# Designing an Antibody Fv Against an HPr Family Phosphocarrier Protein

The target is an HPr family phosphocarrier protein from Bacillota.

Target sequence: MVRQIKLTQDQVQKFVSVTSKCDFDIDIYYNRYIVDAKSFLGVYGLDFSKSLAVSYEGYNQELEELLGDLAVAC

Starting antibody Fv, each chain numbered sequentially from its first residue: VH: QVQLVQSGAEVKKPGSSVKVSCKASGGSFSRDAFSWVRQAPGQGLEWMGRIIVIFDVINYAQKFQGRVTITADKSTSTAYMELSSLRSEDTAVYYCARILDSPENFSLAFHYWGQGTLVTVSS VL: DIQMTQSPSSVSASVGDRVTITCRASQGVSNMFAWYQQTPGKAPKLLIYAASNLFSGVPSRFSGSGSGTDFTLTISSLQPEDFATYYCQQSFYLPSTFGPGTKVDIK

Everything said here about structure and binding was inferred by computation; none of it was observed in an experiment.

## Heavy-chain Arg31Leu/Leu100Asp

The first design changed heavy-chain Arg31, in CDR-H1, to leucine and heavy-chain Leu100, in CDR-H3, to aspartate. The pair is predicted to be harmful, so the starting design remained the template. Arg31 had made light contact with the target's Asp36, Ser39 and Leu41; Leu31 kept only a faint touch on Leu41. Leu100 had brushed Leu41, and Asp100 made no lasting contact. One likely reason is that leucine gave up a positive charge near the target's negatively charged Asp36.

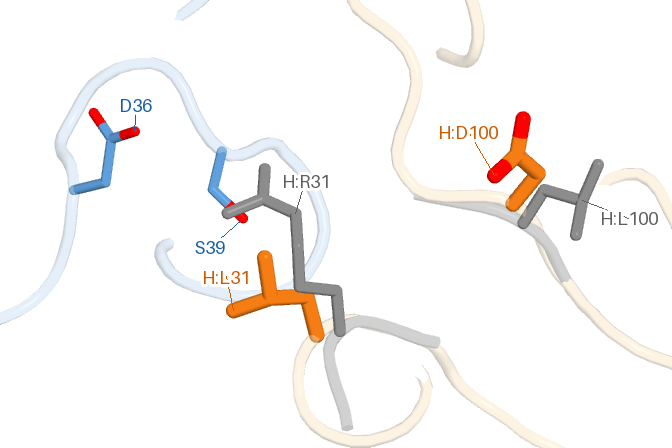
Heavy-chain Arg31Leu/Leu100Asp near target residues Asp36 and Ser39, with the old side chains in gray, the new ones in orange and the target in blue. In every panel, a dashed line is a polar contact in that particular model; the description keeps to bonds found in a majority of the models.

## Heavy-chain Phe106Leu, light-chain Met32Glu

Next, heavy-chain Phe106 in CDR-H3 became leucine and light-chain Met32 in CDR-L1 became glutamate. Predicted binding is stronger, and this design became the template. Phe106 had packed on the target's Gln13 and Phe40. Leu106 packed on Val16, Ser17 and Phe40, while its backbone hydrogen-bonded to Gln13. At light-chain position 32, methionine's packing on Tyr44 gave way to a hydrogen bond between glutamate and Gln13. The polar glutamate probably suits polar Gln13 better than methionine could, but the two edits came together and neither can claim the gain.

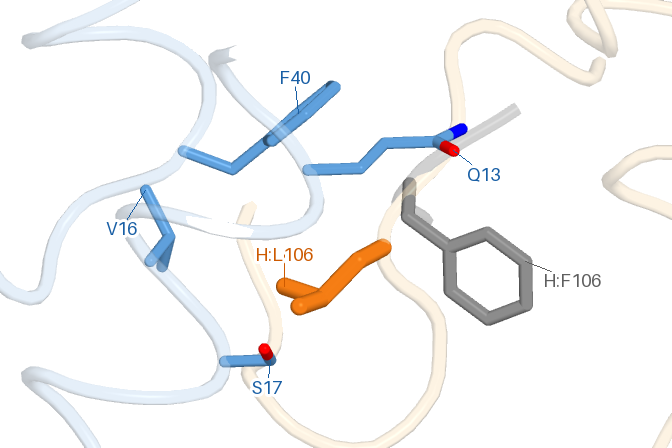
Heavy-chain Phe106Leu beside target residues Gln13, Val16, Ser17 and Phe40.

## Heavy-chain Ile99Leu, light-chain Phe92Gly

This design put leucine at heavy-chain Ile99 in CDR-H3 and glycine at light-chain Phe92 in CDR-L3. Predicted binding is far weaker, and the template did not change. Ile99 had packed on the target's Leu41, which Leu99 only grazed. Phe92 had packed on Gln9 and Asp10 and hydrogen-bonded to Gln9 through its backbone; Gly92 lost that bond and kept faint contacts with Gln9 and Tyr44. Glycine has no side chain to fill the space, which probably contributed, though the share owed to Ile99Leu is unknown.

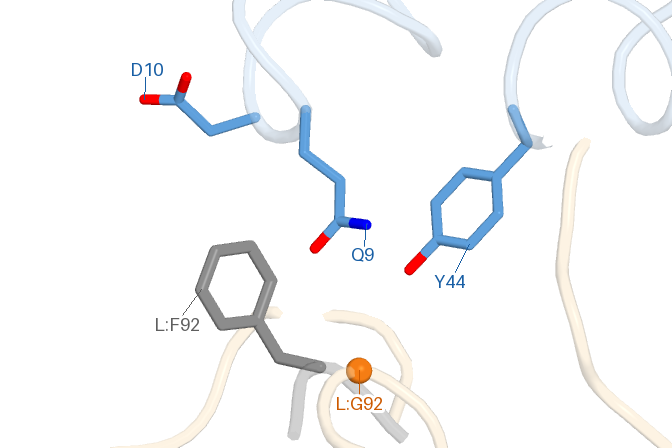
Light-chain Phe92Gly near target residues Gln9, Asp10 and Tyr44.

## Heavy-chain Asp101His/Leu108Trp

Two CDR-H3 residues changed here: heavy-chain Asp101 to histidine and heavy-chain Leu108 to tryptophan. The combination is predicted to be very harmful, and the template stood. In the template, Asp101 hydrogen-bonded to the target's Ser39, and its side chain also bonded to the backbone of Phe40 and Leu41. Leu108 packed on Phe40 and Tyr44. The variant's binding pose could not be predicted reliably, so its new contacts can't be read. Histidine lacks aspartate's negative charge and tryptophan is much bulkier than leucine; either change could have been costly.

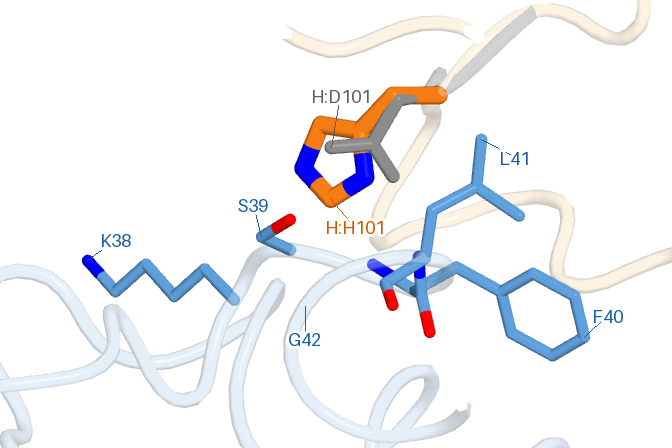
Heavy-chain Asp101His laid onto the earlier design's pose, near target residues Ser39, Phe40 and Leu41.

## Heavy-chain Phe55Tyr/Leu108Val, light-chain Ser96Asp

Here heavy-chain Phe55, in CDR-H2, became tyrosine, heavy-chain Leu108 became valine, and light-chain Ser96, in CDR-L3, became aspartate. Together they are predicted to be harmless but no improvement, so the template was kept. Tyr55 still packed on the target's Val35 and Gly42, exchanged Gly45 for Tyr33, and added a side-chain hydrogen bond to the backbone of Asp36. Val108 stayed packed on Phe40 and Tyr44. Position 96 had no lasting target contact before or after. Tyrosine keeps phenylalanine's aromatic ring, which may be why the swap was tolerated.

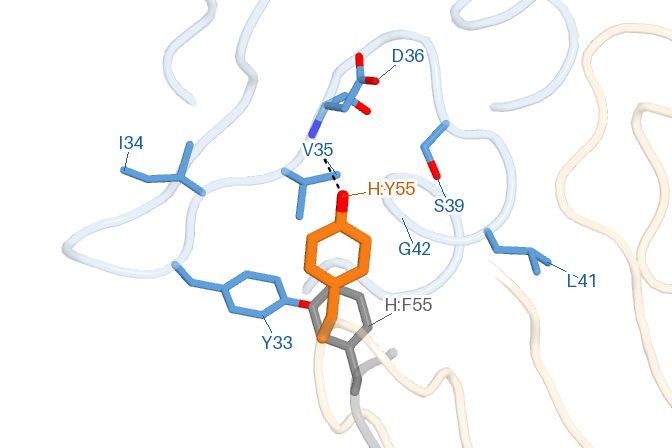
Heavy-chain Phe55Tyr near target residues Tyr33, Val35, Asp36 and Gly42.

## Heavy-chain Ile58Pro/Leu108Val

This design changed heavy-chain Ile58, in CDR-H2, to proline and again paired it with Leu108Val. Predicted binding is stronger, and the design became the new template. Neither Ile58 nor Pro58 held a steady target contact. Val108 packed on the target's Tyr44 but no longer on Phe40, and light-chain Ser91 gained a backbone hydrogen bond to Tyr44. Some packing by heavy-chain Ile52 and Leu106 was lost. These contacts don't clearly explain the gain. Leu108Val had brought no improvement in its earlier company, but Ile58Pro was never tried alone, so its part is unproven.

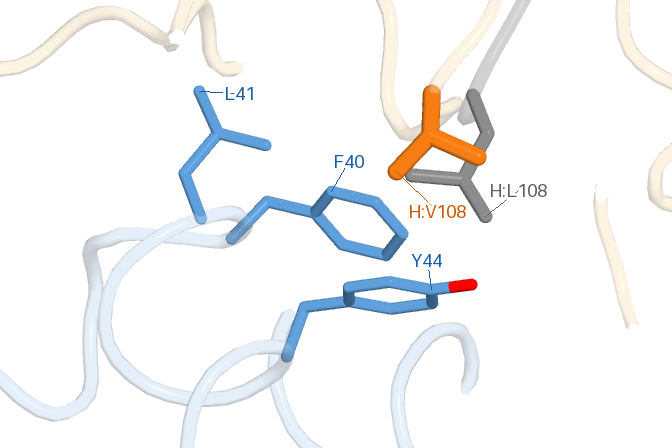
Heavy-chain Leu108Val near target residues Phe40, Leu41 and Tyr44.

## Heavy-chain Phe55Tyr/Pro103Tyr, light-chain Phe92Tyr

Three tyrosines entered together: at heavy-chain Phe55, at heavy-chain Pro103 in CDR-H3, and at light-chain Phe92. They are predicted to be harmless as a set, with no gain, and the template stayed. Tyr55 kept all of phenylalanine's packing and added a side-chain hydrogen bond to the backbone of the target's Gly42. Tyr103 packed on Ser17 and Ser20, where Pro103 had made no steady contact. Tyr92 preserved the earlier contacts and gained a hydrogen bond to Asp10. Against this, heavy-chain Leu106 lost its packing on Ser17 and light-chain Asn31 its hydrogen bond to Gln13, which may have offset the additions.

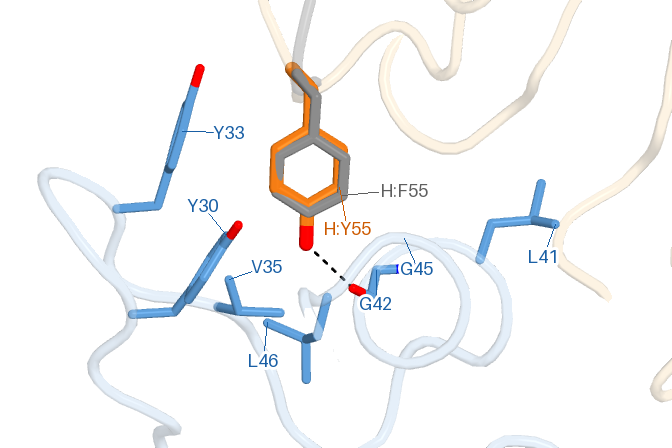
Heavy-chain Phe55Tyr near target residues Tyr30, Tyr33, Val35, Gly42 and Gly45.

## Heavy-chain Asp101Met/Leu106Arg

Heavy-chain Asp101 became methionine and heavy-chain Leu106 became arginine. Predicted binding is far weaker, and the template was retained. Asp101 had its hydrogen bonds to the target's Ser39, Phe40 and Leu41 to lose; Leu106 had packing on Ser17 and Phe40 and a backbone hydrogen bond to Gln13. No trustworthy pose emerged for the variant. Methionine cannot replace aspartate's charge, and arginine brings a charge to a spot where leucine had packed on Phe40, so both are plausible causes.

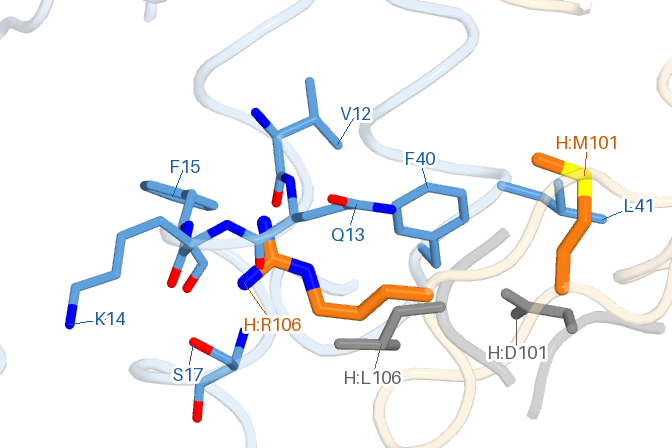
Heavy-chain Asp101Met/Leu106Arg laid onto the earlier design's pose, near target residues Gln13, Ser17, Phe40 and Leu41.

## Heavy-chain Phe55Asp/Asp101Tyr

In this design heavy-chain Phe55 became aspartate and heavy-chain Asp101 became tyrosine. The pair is predicted to be severely harmful, leaving the template as it was. Phe55 had packed on the target's Tyr30, Tyr33, Val35, Gly42 and Gly45, and Asp101 had held its usual hydrogen bonds. The variant's pose was too uncertain to interpret. A small charged residue is probably a poor stand-in for an aromatic ring among those neighbors, but Asp101Tyr may have done as much damage.

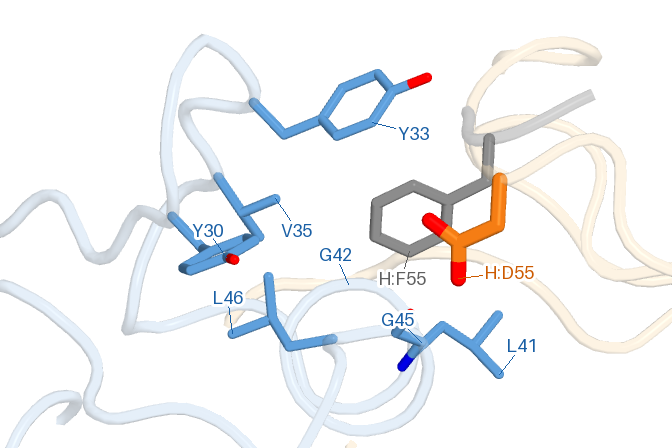
Heavy-chain Phe55Asp near target residues Tyr30, Tyr33, Val35, Gly42 and Gly45.

## Heavy-chain Leu100Ile/Asp101Leu, light-chain Asn31Ser

Neighboring heavy-chain residues Leu100 and Asp101 became isoleucine and leucine, and light-chain Asn31, in CDR-L1, became serine. Predicted binding is much weaker, and the template carried on. Leu100 had only skimmed the target's Leu41, whereas Asp101 bonded to Ser39, Phe40 and Leu41, and Asn31 hydrogen-bonded to Gln13. No dependable pose was available for comparison. Leucine cannot form aspartate's side-chain hydrogen bonds, a likely part of the loss, but the three edits were not separated.

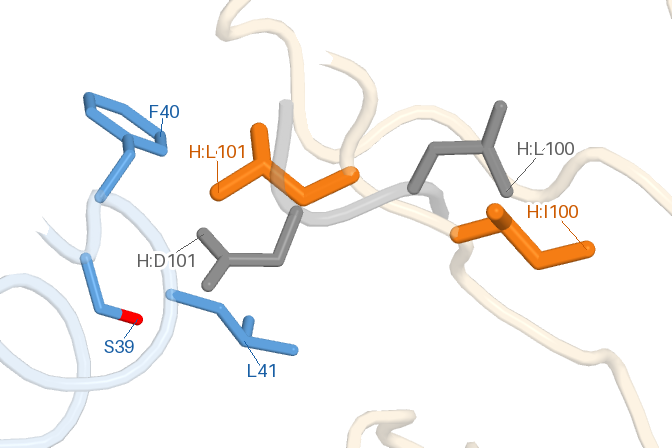
Heavy-chain Leu100Ile/Asp101Leu near target residues Ser39, Phe40 and Leu41.

## Heavy-chain Ile99Leu, light-chain Phe92Ile

Heavy-chain Ile99Leu returned, this time with isoleucine at light-chain Phe92. The design is predicted to be far weaker at binding, and the template was unchanged. Leu99 again only grazed the target's Leu41. Ile92 still packed on Gln9 but lost the backbone hydrogen bond to it and the packing on Asp10. Isoleucine is greasy but not aromatic, so it may not replace phenylalanine's broad ring here. Because Ile99Leu was present both times position 92 lost its ring, the two effects remain tangled.

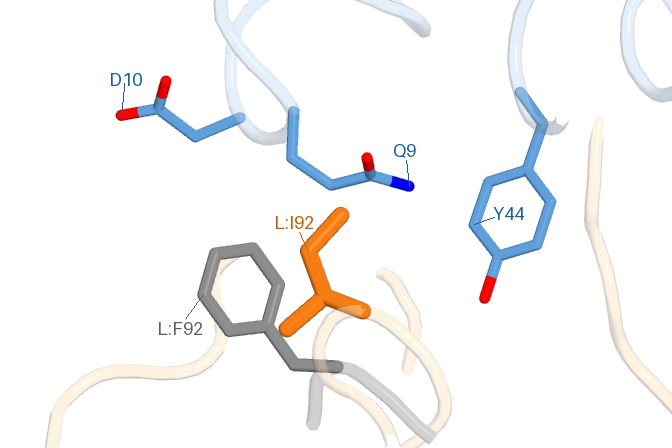
Light-chain Phe92Ile near target residues Gln9, Asp10 and Tyr44.

## Heavy-chain Phe55Pro, light-chain Ser91Trp

Proline replaced heavy-chain Phe55, and tryptophan replaced light-chain Ser91 in CDR-L3. The two are predicted to be very harmful together, so the template held. Pro55 packed only on the target's Tyr33 and Val35, losing Tyr30, Gly42 and Gly45. Trp91 kept the backbone hydrogen bond to Tyr44 and even added packing on it, while light-chain Asn31 lost its bond to Gln13. The smaller, non-aromatic proline probably left part of the surface uncovered; whether the bulky tryptophan also hurt is unclear.

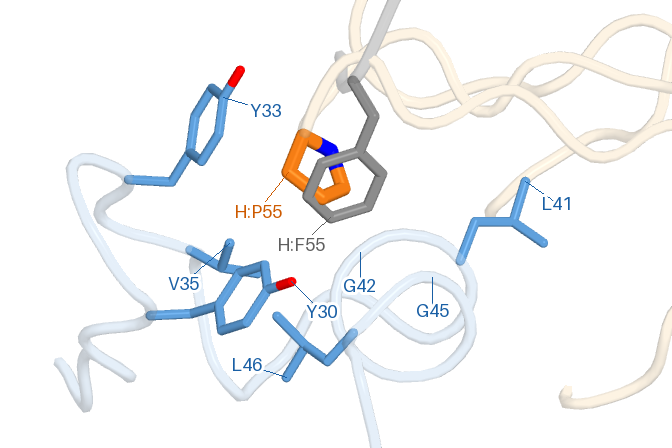
Heavy-chain Phe55Pro near target residues Tyr30, Tyr33, Val35, Gly42 and Gly45.

## Heavy-chain Phe55Ala/Leu106Val, light-chain Ser91Asp

This design combined alanine at heavy-chain Phe55, valine at heavy-chain Leu106 and aspartate at light-chain Ser91. Predicted binding is far weaker, and the template was not replaced. Ala55 merely touched the target's Tyr33 and Gly45. Val106 packed on Gln13 and Phe40 but lost Ser17 and the backbone hydrogen bond to Gln13, and Asp91 lost its backbone bond to Tyr44. Alanine is too small to cover what phenylalanine did, a probable contributor among several losses.

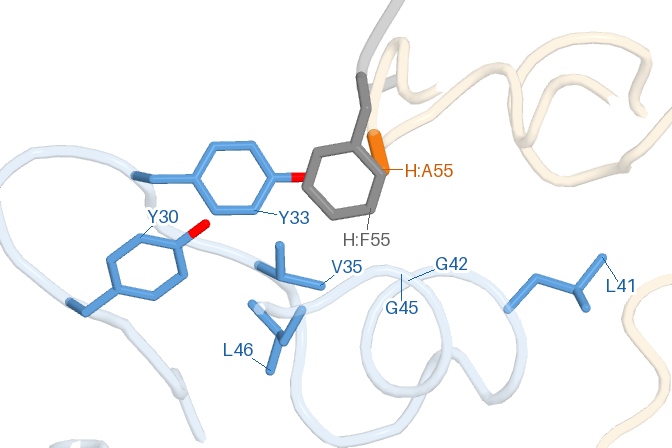
Heavy-chain Phe55Ala near target residues Tyr30, Tyr33, Val35, Gly42 and Gly45.

## Heavy-chain Leu106Tyr, light-chain Phe92Tyr

Both edits introduced tyrosine, one at heavy-chain Leu106 and one at light-chain Phe92. They are predicted to be harmless, with binding about level, and the template remained. Tyr106 packed on the target's Gln13, Val16, Ser17 and Phe40 but gave up leucine's backbone hydrogen bond to Gln13. Tyr92 kept phenylalanine's contacts and added a hydrogen bond to Asp10. Light-chain Asn31 lost its bond to Gln13. The larger tyrosine's extra packing may have balanced the lost hydrogen bonds.

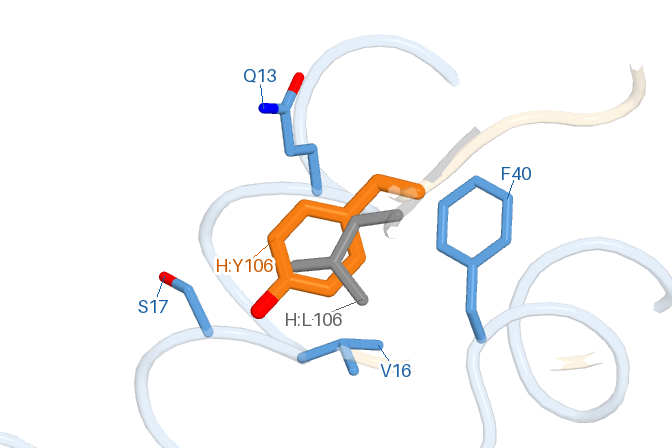
Heavy-chain Leu106Tyr near target residues Gln13, Val16, Ser17 and Phe40.

## Heavy-chain Asp32Val/Phe55Tyr, light-chain Phe92Tyr

Tyrosine appeared again at heavy-chain Phe55 and light-chain Phe92, now with heavy-chain Asp32, in CDR-H1, changed to valine. Predicted binding is far weaker, and the template survived. Tyr55 kept its packing and its side-chain hydrogen bond to the backbone of the target's Gly42, and Tyr92 kept phenylalanine's contacts, this time without a bond to Asp10. Position 32 barely met Leu41 in either form. The contacts don't account for so large a drop. Since both tyrosines had been tolerated beside Pro103Tyr, suspicion falls on the loss of Asp32's charge, without proof.

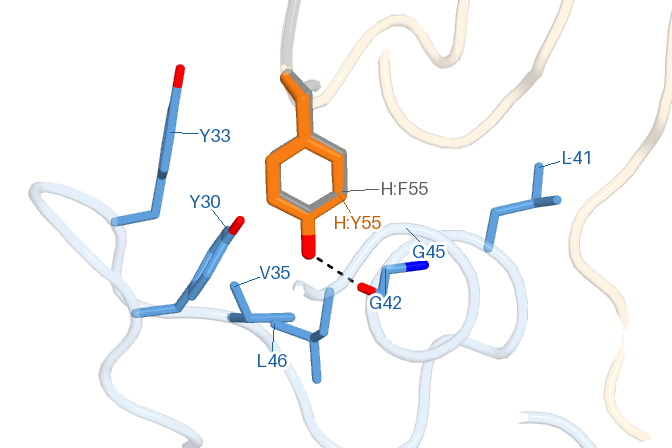
Heavy-chain Phe55Tyr near target residues Tyr30, Tyr33, Val35, Gly42 and Gly45.

## Heavy-chain Asp32Met/Asp101Leu

Two heavy-chain aspartates were replaced, Asp32 by methionine and Asp101 by leucine. The design is predicted to be badly harmed, and the template was kept. Asp32 had little direct contact with the target, while Asp101 had its hydrogen bonds to Ser39, Phe40 and Leu41. The variant gave no reliable pose. Removing two negative charges, one of them at a hydrogen-bonding site, is a reasonable explanation, but it doesn't divide the blame.

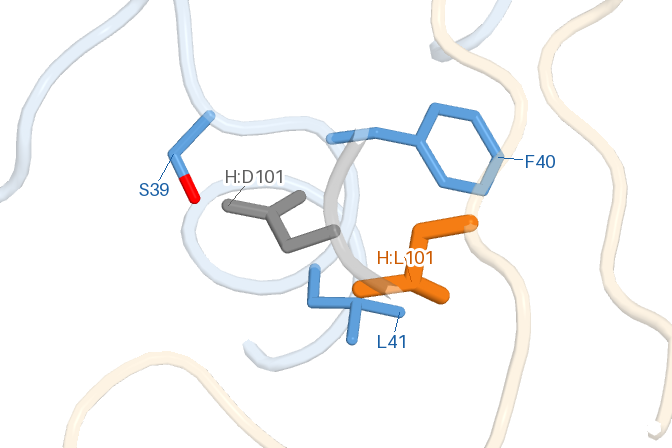
Heavy-chain Asp101Leu laid onto the earlier design's pose, near target residues Ser39, Phe40 and Leu41.

## Heavy-chain Phe55Tyr, light-chain Ala50Asn/Phe92Tyr

The two tyrosines came back with a new partner: light-chain Ala50, in CDR-L2, became asparagine. Predicted binding is stronger, and this design took over as the template. Tyr55 packed on the target's Tyr30, Tyr33, Gly42 and Gly45, with a side-chain hydrogen bond to the backbone of Gly42. Tyr92 kept its older contacts and hydrogen-bonded to Asp10. Asn50 hydrogen-bonded to Gln13, which Ala50 had scarcely touched, and light-chain Glu32 gained bonds to Gln9 and Tyr44. Asparagine's polar side chain probably helped, though the tyrosine pair was never tested without a third edit.

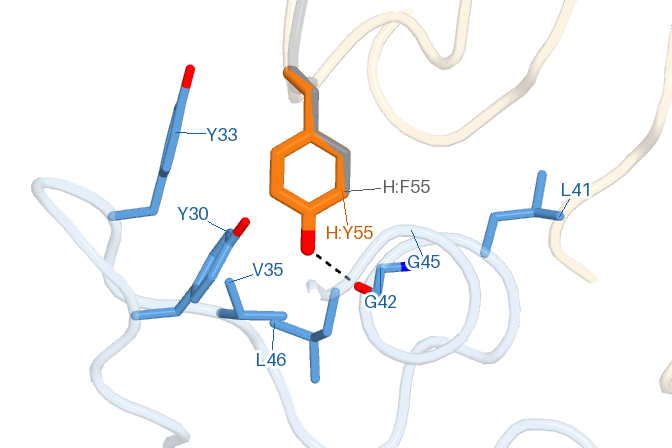
Heavy-chain Phe55Tyr near target residues Tyr30, Tyr33, Val35, Gly42 and Gly45.

## Heavy-chain Asp101Gly, light-chain Asn31Asp

Here heavy-chain Asp101 became glycine and light-chain Asn31 became aspartate. The pair is predicted to be very harmful, and the template stayed in place. Gly101 just brushed the target's Phe40 and Leu41, with every Asp101 hydrogen bond gone. Asn31 had only a light touch on Gln13, and Asp31 had no steady contact; light-chain Asn50 also lost its bond to Gln13. Glycine has no side chain with which to replace aspartate's bonds, the likeliest reason for the fall.

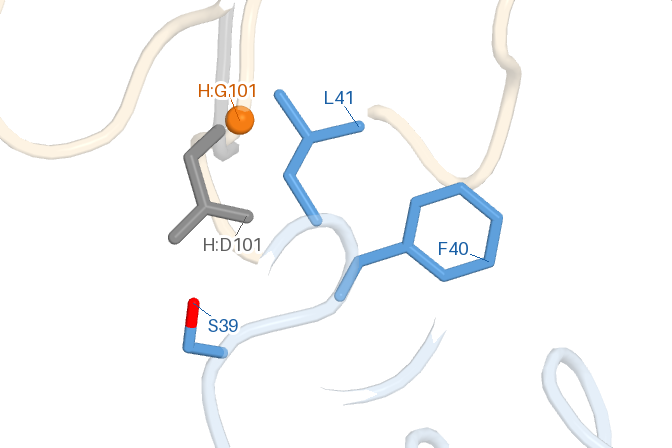
Heavy-chain Asp101Gly near target residues Ser39, Phe40 and Leu41.

## The best design

The best design overall was the one with heavy-chain Phe55Tyr and light-chain Ala50Asn/Phe92Tyr, built on the earlier heavy-chain Phe106Leu, Ile58Pro and Leu108Val and light-chain Met32Glu. Its predicted binding is far stronger than the starting design's.

Final antibody Fv: VH: QVQLVQSGAEVKKPGSSVKVSCKASGGSFSRDAFSWVRQAPGQGLEWMGRIIVIYDVPNYAQKFQGRVTITADKSTSTAYMELSSLRSEDTAVYYCARILDSPENLSVAFHYWGQGTLVTVSS VL: DIQMTQSPSSVSASVGDRVTITCRASQGVSNEFAWYQQTPGKAPKLLIYNASNLFSGVPSRFSGSGSGTDFTLTISSLQPEDFATYYCQQSYYLPSTFGPGTKVDIK

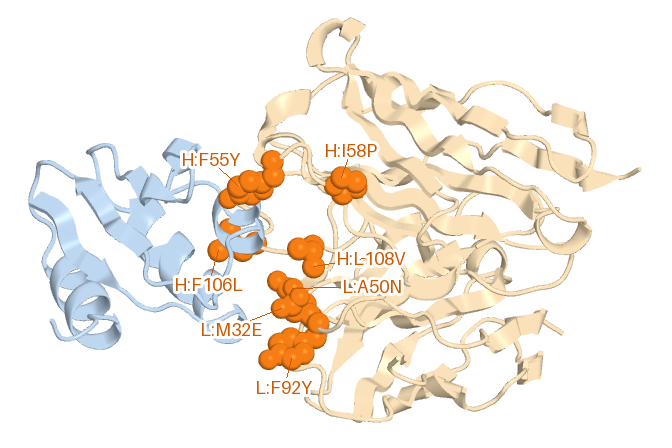
The whole final complex, with the target in pale blue, the binder in pale orange and the side chains that differ from the start as orange spheres.

## What this target wants from a binder

The predictions most consistently favor aspartate at heavy-chain 101, bonded to the target's Ser39, Phe40 and Leu41. Histidine, methionine, tyrosine, leucine and glycine all appeared there in far weaker designs, though always beside other edits. Heavy-chain 55 favors an aromatic side chain over the target's Tyr30, Tyr33, Gly42 and Gly45. Tyrosine can add a hydrogen bond, while aspartate, proline and alanine came with large predicted losses.

Heavy-chain 99 is best left as isoleucine against Leu41, and light-chain 92 as an aromatic near Gln9 and Asp10, with the caution that their failures overlapped. Leucine suits heavy-chain 106 near Ser17 and Phe40; tyrosine was tolerated, while arginine and valine appeared only in much weaker designs. At heavy-chain 108, valine is acceptable against Tyr44, and bulky tryptophan is a risk.

Around Gln9, Gln13 and Tyr44, the predictions favor polar light-chain residues: glutamate at 32 and asparagine at 50. Small Ser91 also seems worth keeping for its backbone bond to Tyr44. Heavy-chain Arg31, which forms a salt bridge with Asp36 in the final model, and heavy-chain Asp32 are safer left alone, although contacts don't explain the latter. Nor do they explain proline at heavy-chain 58, which arrived with a predicted gain. Above all, avoid trading Asp101's charge or the aromatic ring at heavy-chain 55 for something merely small or greasy.